# Mutating a minibinder against a mycobacterial DUF4177 protein

The target is a DUF4177 domain-containing protein from Mycobacterium.

Target sequence: MNNPSPGPGWWLASDGKWYPQQWEYTWDYREGDTAMDEMKLRADELGRLGWEMVGLDADHRGAFSVACFFKRPIAP

Starting minibinder: SNGGGADAAEERRRRRVIRVSRHMVRMIRRAPPEHVEAMKQGFLQFLRDNPVEEPTPEVLRAIAAVLDAADEKLRAAAQ

A model of the two together, with the target as the first chain:
Amino acid sequence: MNNPSPGPGWWLASDGKWYPQQWEYTWDYREGDTAMDEMKLRADELGRLGWEMVGLDADHRGAFSVACFFKRPIAP
Amino acid sequence: SNGGGADAAEERRRRRVIRVSRHMVRMIRRAPPEHVEAMKQGFLQFLRDNPVEEPTPEVLRAIAAVLDAADEKLRAAAQ
Repeated sequence: MNNPSPGPGWWLASDGKWYPQQWEYTWDYREGDTAMDEMKLRADELGRLGWEMVGLDADHRGAFSVACFFKRPIAP
Repeated sequence: SNGGGADAAEERRRRRVIRVSRHMVRMIRRAPPEHVEAMKQGFLQFLRDNPVEEPTPEVLRAIAAVLDAADEKLRAAAQ
């Protein structure tokens, strides 16, 4: 094999060289009685734009709150 | 000192930083290492976007906990 892939998440460019997949990240935070519903709607919207949820944390102590972290591949 | 609405708004900003910091610590500790640098940078951007003019010791401890959790995890991943 003269130019095998280094592994998952690598792409072969037109110059014949392999490059690692690049990622962009975003996150969001909601609090209050409707926070989970709001976050679900936001995650659905981001999903339609190509974002994948990679972390979620919810806290019930005091006022309810939730935070989510998302990633999306950067197109070459 | 306390002076009504302005101090209440500052206290709200303090509590938001504390709450977000607690979320970030937990998410960073659970995250795969490859996400931790991005989580740290997202948190630093959050702080720039949500300035607290007079941070209390509690606010400072909450911020430090996030940075310590991220640095610990990044150090462990570099081994």

All structures and binding outcomes here are computational predictions, not assay results.

## 1. Arg16Met/Arg19Lys/Arg30Leu

Does this mutant send predicted binding up, down or flat?

Result: Flat, so the starting design remains the parent. In helix 1, Met16 packs against target Tyr29 as arginine does. Lys19 trades a salt bridge with target Glu31 for hydrogen bonds to Ser65 and the Arg61 and Ala63 backbone, while Leu30 gives up a bridge to target Asp57. Gains and losses may cancel.

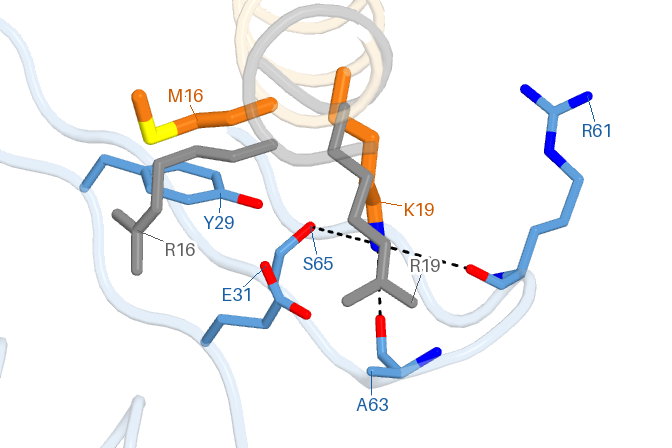
Arg19Lys and Arg16Met near target Tyr29, Glu31 and Ser65, with old side chains gray, new ones orange and target residues blue. Each close-up shows one of several predicted models, with close polar atoms joined by dashes; some don't hold up in repeat predictions, and the text doesn't count them.

## 2. Arg26Gln/Glu34Asp/Phe46Leu

Is this combination neutral for predicted binding?

Result: No, it is strongly detrimental. Gln26 in helix 1 loses salt bridges to target Asp57 and Asp59. In helix 2, Asp34 loses a marginal contact with target Tyr25, and Leu46 meets target Trp27 with a smaller, nonaromatic side chain. Binder His23 and His35 also shed contacts. No one mutation can be singled out.

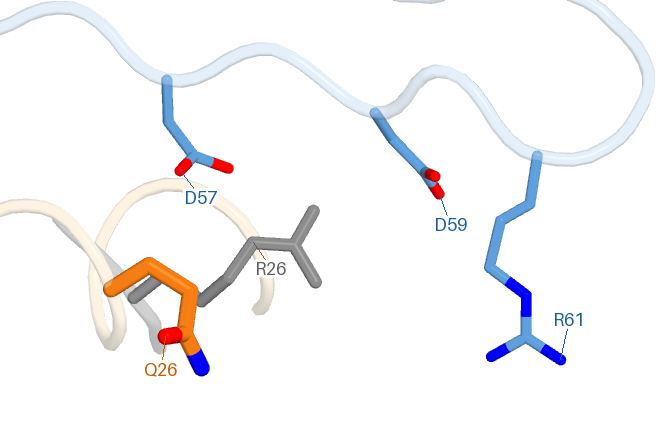
Arg26Gln beside target Asp57, Asp59 and Arg61.

## 3. Gly42Ser

Imagine a binder differing from the parent only by Gly42Ser. How does its predicted affinity compare?

Result: It is higher, and this mutant becomes the parent. Glycine in helix 2 only grazes target Trp27, whereas serine rests against target Phe69. The small side chain probably fills a gap and may also steady the helix.

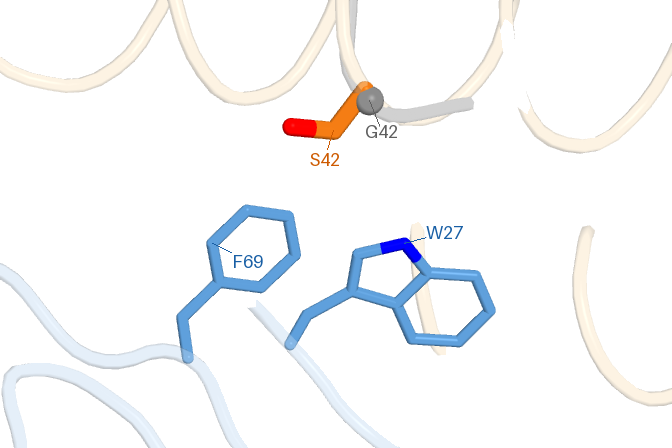
Gly42Ser with target Trp27 and Phe69.

## 4. Met27Leu/Arg29Glu/His35Asp

In the model, do these mutations tighten or loosen the complex?

Result: They tighten it, and all three join Ser42 in the new parent. Leu27 in helix 1 keeps methionine's contacts with target Leu56, Asp57 and Ala67, exchanging Phe69 for Gly55. Binder position 29 has no stable contact either way. Asp35 in helix 2 keeps the hydrogen bond to target Tyr25, leaves Val54 and adds a salt bridge to Lys71. Binder Arg19 also gains a hydrogen bond to the target Arg61 backbone. Charge pairing and leucine's fit are both plausible contributors.

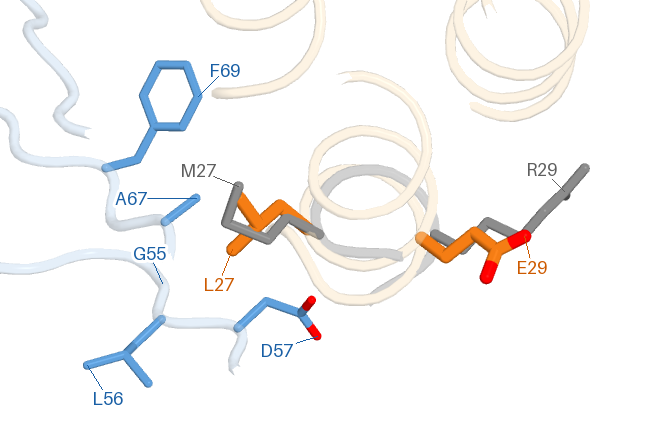
Met27Leu and Arg29Glu, with target Gly55, Leu56, Asp57, Ala67 and Phe69.

## 5. Arg26Glu/Leu27Met/Ala38Glu

Up, down or flat: where does predicted binding go?

Result: Down. Glu26 replaces salt bridges to target Asp57 and Asp59 with a negative charge beside Asp57, so repulsion is a likely cause, though untested alone. Met27 shifts from target Asp57 toward Cys68 and Phe69, and Glu38 in helix 2 retains alanine's contact with target Tyr25.

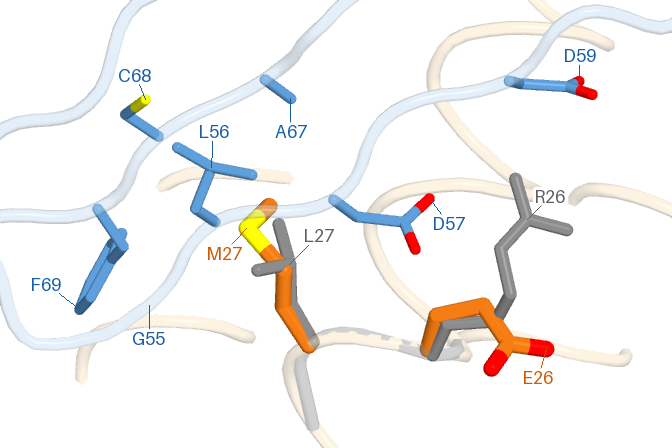
Leu27Met and Arg26Glu near target Asp57, Asp59, Cys68 and Phe69.

## 6. Gly3Asp

Is Gly3Asp a neutral change in the model?

Result: Yes, and the parent stays. Neither residue in this N-terminal loop makes lasting contact with the target, so the added charge presumably has nothing to act on.

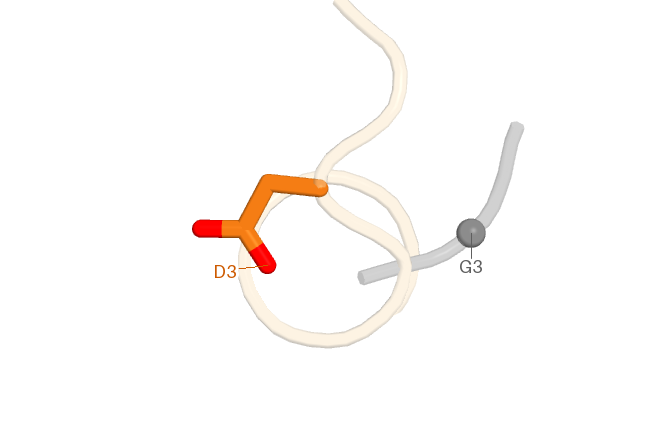
Gly3Asp, with the old binder laid onto the new pose and no target residue close enough to draw.

## 7. Arg15Met

Suppose only Arg15Met is introduced. What affinity is expected?

Result: Roughly the parent's. Methionine loses the salt bridge from helix 1 to target Glu31. That bridge seems dispensable, perhaps because binder Arg19 also pairs with Glu31.

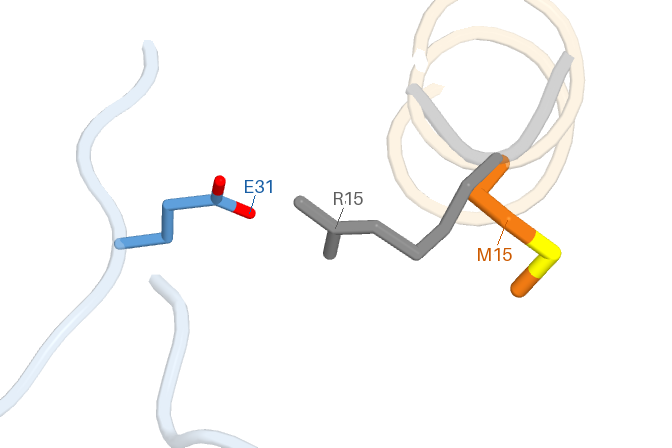
Arg15Met beside target Glu31.

## 8. His23Lys

Does His23Lys tighten or loosen the modelled complex?

Result: It loosens it. From helix 1, histidine lies against target Tyr29, Asp57 through Asp59 and Ser65 through Ala67, hydrogen bonding to Asp57 and Ser65. Lysine gains salt bridges to both aspartates but loses packing on Ala58 and Asp59 and the hydrogen bond to the Asp57 backbone. Binder Arg19 and Leu27 lose contacts too. The ring's shape and hydrogen bonding appear to matter more than charge.

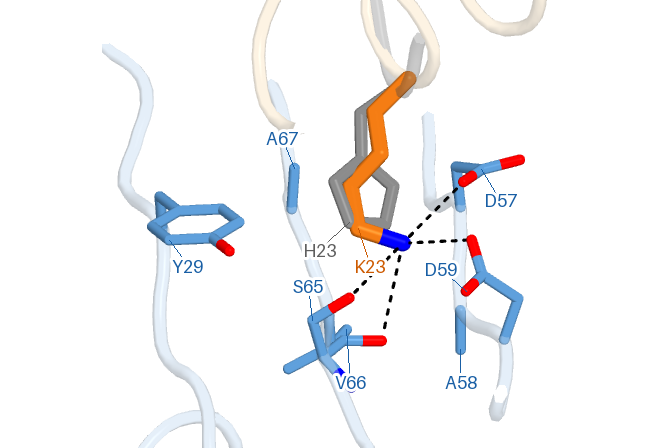
His23Lys among target Tyr29, Asp57, Asp59 and Ser65.

## 9. Arg26Gln

With Arg26Gln alone, is predicted binding up, down or flat?

Result: Flat. Glutamine still leans on target Asp57 but forms neither of arginine's salt bridges, so positive charge looks optional here. This shifts suspicion in mutant 2 toward the other mutations or their combination, although the parent has since changed.

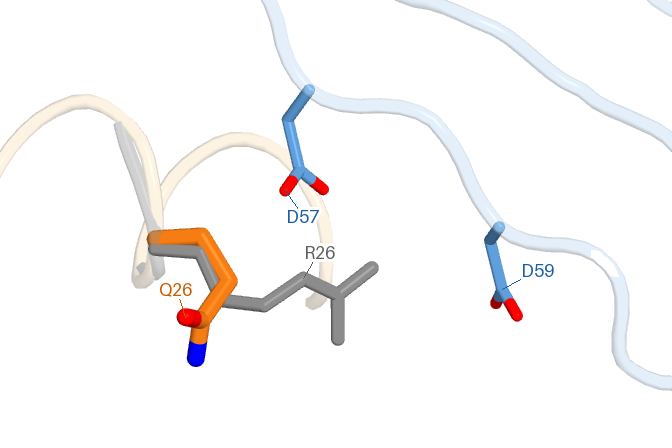
Arg26Gln beside target Asp57 and Asp59.

## 10. Glu34Ala

Is Glu34Ala neutral for computed binding?

Result: Yes. Both side chains only brush target Tyr25, so there is apparently little to lose. Phe46Leu becomes the leading suspect in mutant 2, without being tested alone.

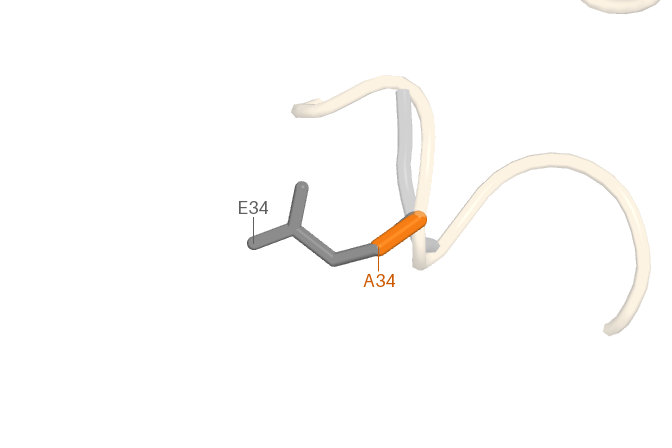
Glu34Ala, with no target residue close enough to draw.

## 11. Arg19Lys/Arg26Ile/Leu27Glu

Picture the parent with these three mutations. How does predicted affinity compare?

Result: It is far lower. The model cannot place this binder reliably, so its contacts are unknown. The mutations touch Arg19's polar network, Arg26's salt bridges and Leu27's packing. Glu27 is a plausible culprit, since it would put a negative charge against target Leu56, Ala67 and acidic Asp57.

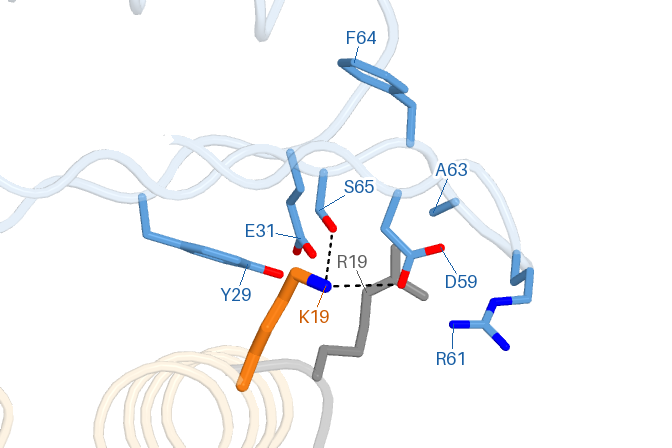
Arg19Lys with target Glu31, Arg61, Ala63 and Ser65.

## 12. Arg26Met/Leu27Phe/Ala38Met

Is the modelled complex tighter or looser with this set?

Result: Much looser. Met26 gives up both salt bridges, Phe27 extends to target Cys68 and Phe69, and Met38 stays on target Tyr25. Meanwhile, binder His23 loses packing against target Ser65, and binder Asp35 against Lys71. Added bulk may prevent the helices from seating closely.

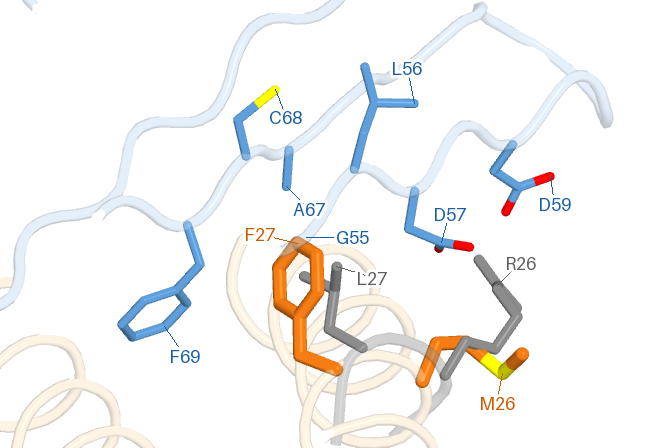
Leu27Phe and Arg26Met near target Asp57, Asp59, Cys68 and Phe69.

## 13. His23Ala/Arg30Leu/Met39Ser

Does predicted binding rise, fall or hold?

Result: It falls sharply, and no dependable binding arrangement emerges. The mutant removes His23's ring, Arg30's bridge to target Asp57 and the methionine that helix 2 lays on target Phe69. Given mutant 8, losing histidine probably contributes, but the effects cannot be separated.

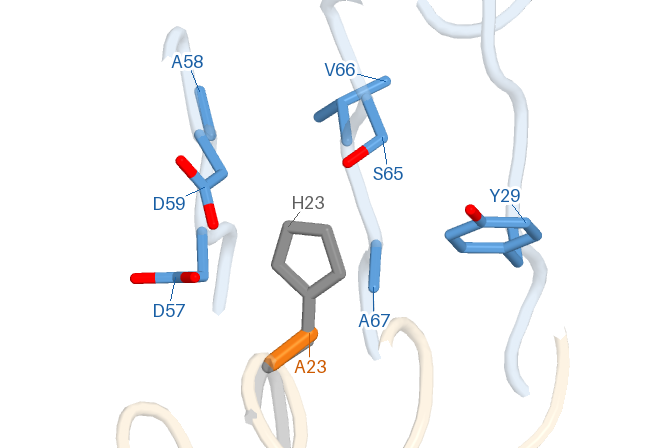
His23Ala near target Tyr29, Asp57 and Ser65, with the mutant laid onto the earlier design's pose.

## 14. Val17Ile/Arg48Pro/Glu53Lys

Are these mutations together neutral in the model?

Result: Yes. The positions lie in helix 1, helix 2 and a loop, respectively, and none engages the target steadily before or after. That may be why even a proline and a charge reversal are tolerated.

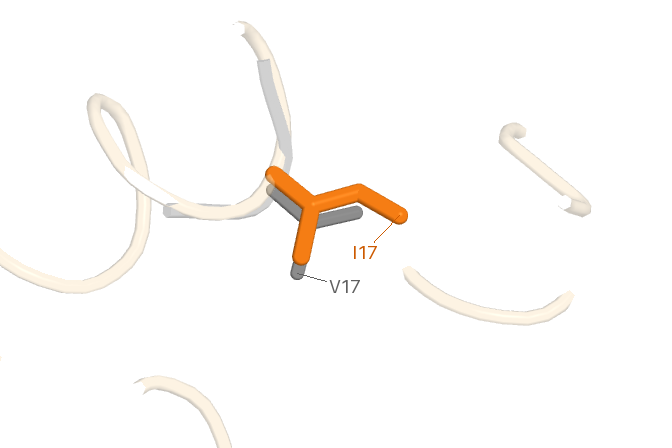
Val17Ile, with no target residue close enough to draw.

## 15. Met24Ile/Leu27His/Glu34Tyr

If the parent takes these mutations, what affinity is expected?

Result: A far lower one, and the binder shifts on the target. Position 24 in helix 1 moves from target Phe69 to Trp27, His27 abandons leucine's patch for Phe69, and Tyr34 reaches target Pro20. Binder Arg12 picks up target Glu31, but Arg19 loses that bridge and its backbone hydrogen bonds. Altered packing at 24 and 27 may unseat the helix.

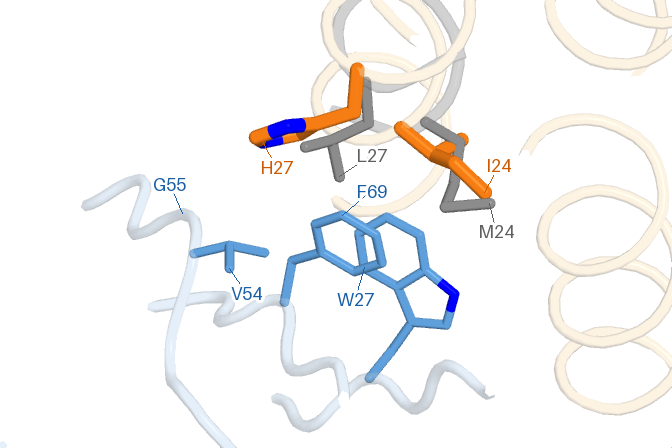
Leu27His and Met24Ile near target Trp27, Gly55 and Phe69, with the old binder laid onto the new pose.

## 16. Arg14Gln/Arg15Glu/Pro32Arg

Do these mutations tighten or loosen the computed complex?

Result: Neither. Glu15 loses the bridge to target Glu31, echoing mutant 7. Position 14 in helix 1 and loop position 32 have no persistent target contacts. Binder Asp35 loses packing against target Lys71 at no evident cost.

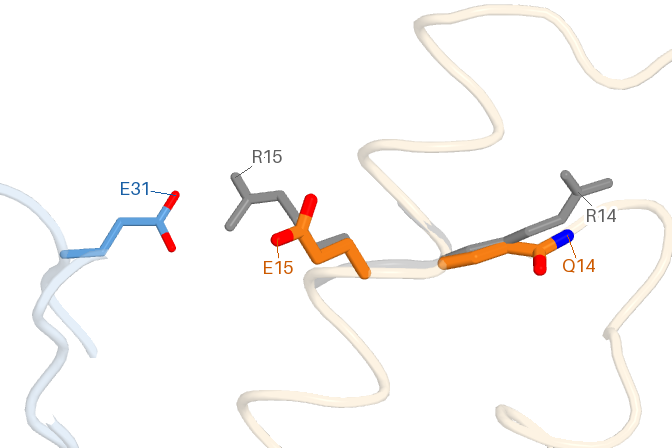
Arg15Glu and Arg14Gln, with target Glu31.

## 17. Ser42His

Does Ser42His move predicted binding up, down or not at all?

Result: It stays about level, so serine is kept. Histidine retains target Phe69, adds packing on Tyr25 and Trp27, and hydrogen bonds to the Tyr25 backbone. There is evidently room for a ring, but the contacts do not explain why it brings no gain.

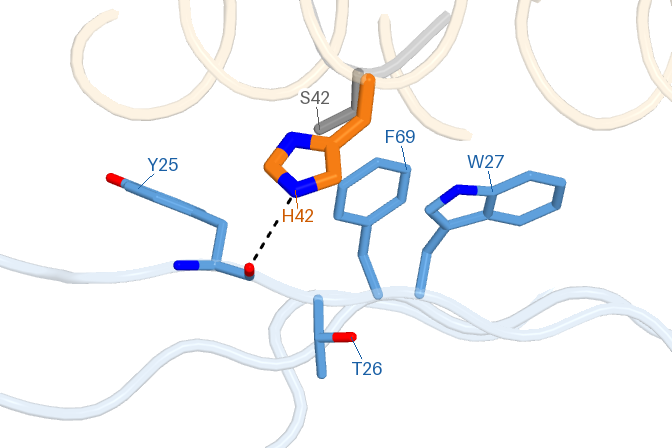
Ser42His among target Tyr25, Trp27 and Phe69.

## 18. Ser42Pro

Is Ser42Pro neutral for predicted binding?

Result: No, it is detrimental. Proline keeps target Phe69 and adds Trp27, but it lacks the backbone NH that a helix needs. It probably distorts helix 2 where that helix meets the target.

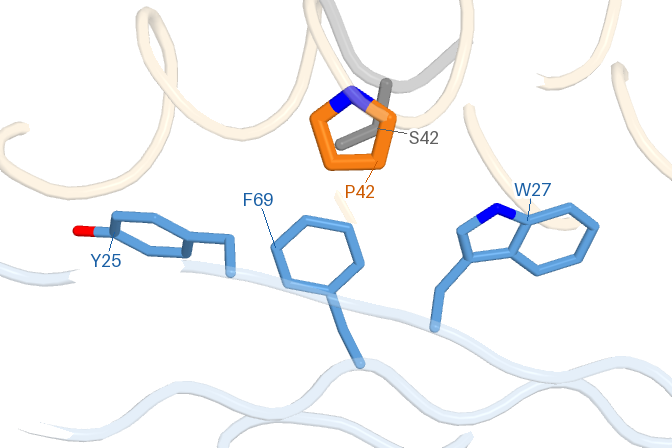
Ser42Pro with target Tyr25, Trp27 and Phe69.

## What the target wants

The best design is mutant 4, carrying Met27Leu/Arg29Glu/His35Asp/Gly42Ser. It is predicted to bind far better than the starting design, with a confidently modelled interface.

Final sequence: SNGGGADAAEERRRRRVIRVSRHMVRLIERAPPEDVEAMKQSFLQFLRDNPVEEPTPEVLRAIAAVLDAADEKLRAAAQ

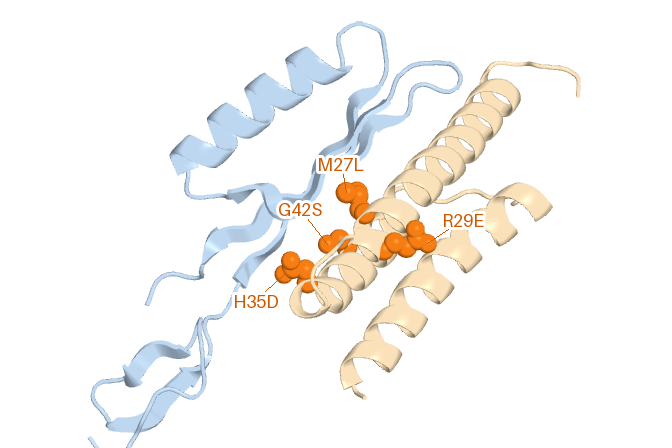
The final complex, with the target pale blue, the binder pale orange and side chains that differ from the start as orange spheres.

The predictions favor two helices lying across the target's strands. In helix 1, they favor His23 for packing and hydrogen bonding around target Asp57 and Ser65, and a medium-sized aliphatic residue such as Leu27 against target Leu56 and Ala67. Binder Arg19 supplies polar contacts around target Glu31 and Ser65. The target's aromatics Tyr25, Trp27, Tyr29 and Phe69 are covered by binder Val20, Met24, Ala38, Met39 and Phe46, although none of these is tested alone. Helix 2 does well with serine or histidine at 42, and Asp35 opposite target Lys71 belongs to an improving combination.

The salt bridges from binder Arg15 and Arg26 are individually dispensable in the model, and mutations away from the interface change little. The predictions disfavor lysine at 23 and proline at 42. On the less direct evidence of combined mutations, they also discourage an acid at 26, charged or ring-bearing side chains at 27, and shrinking Phe46.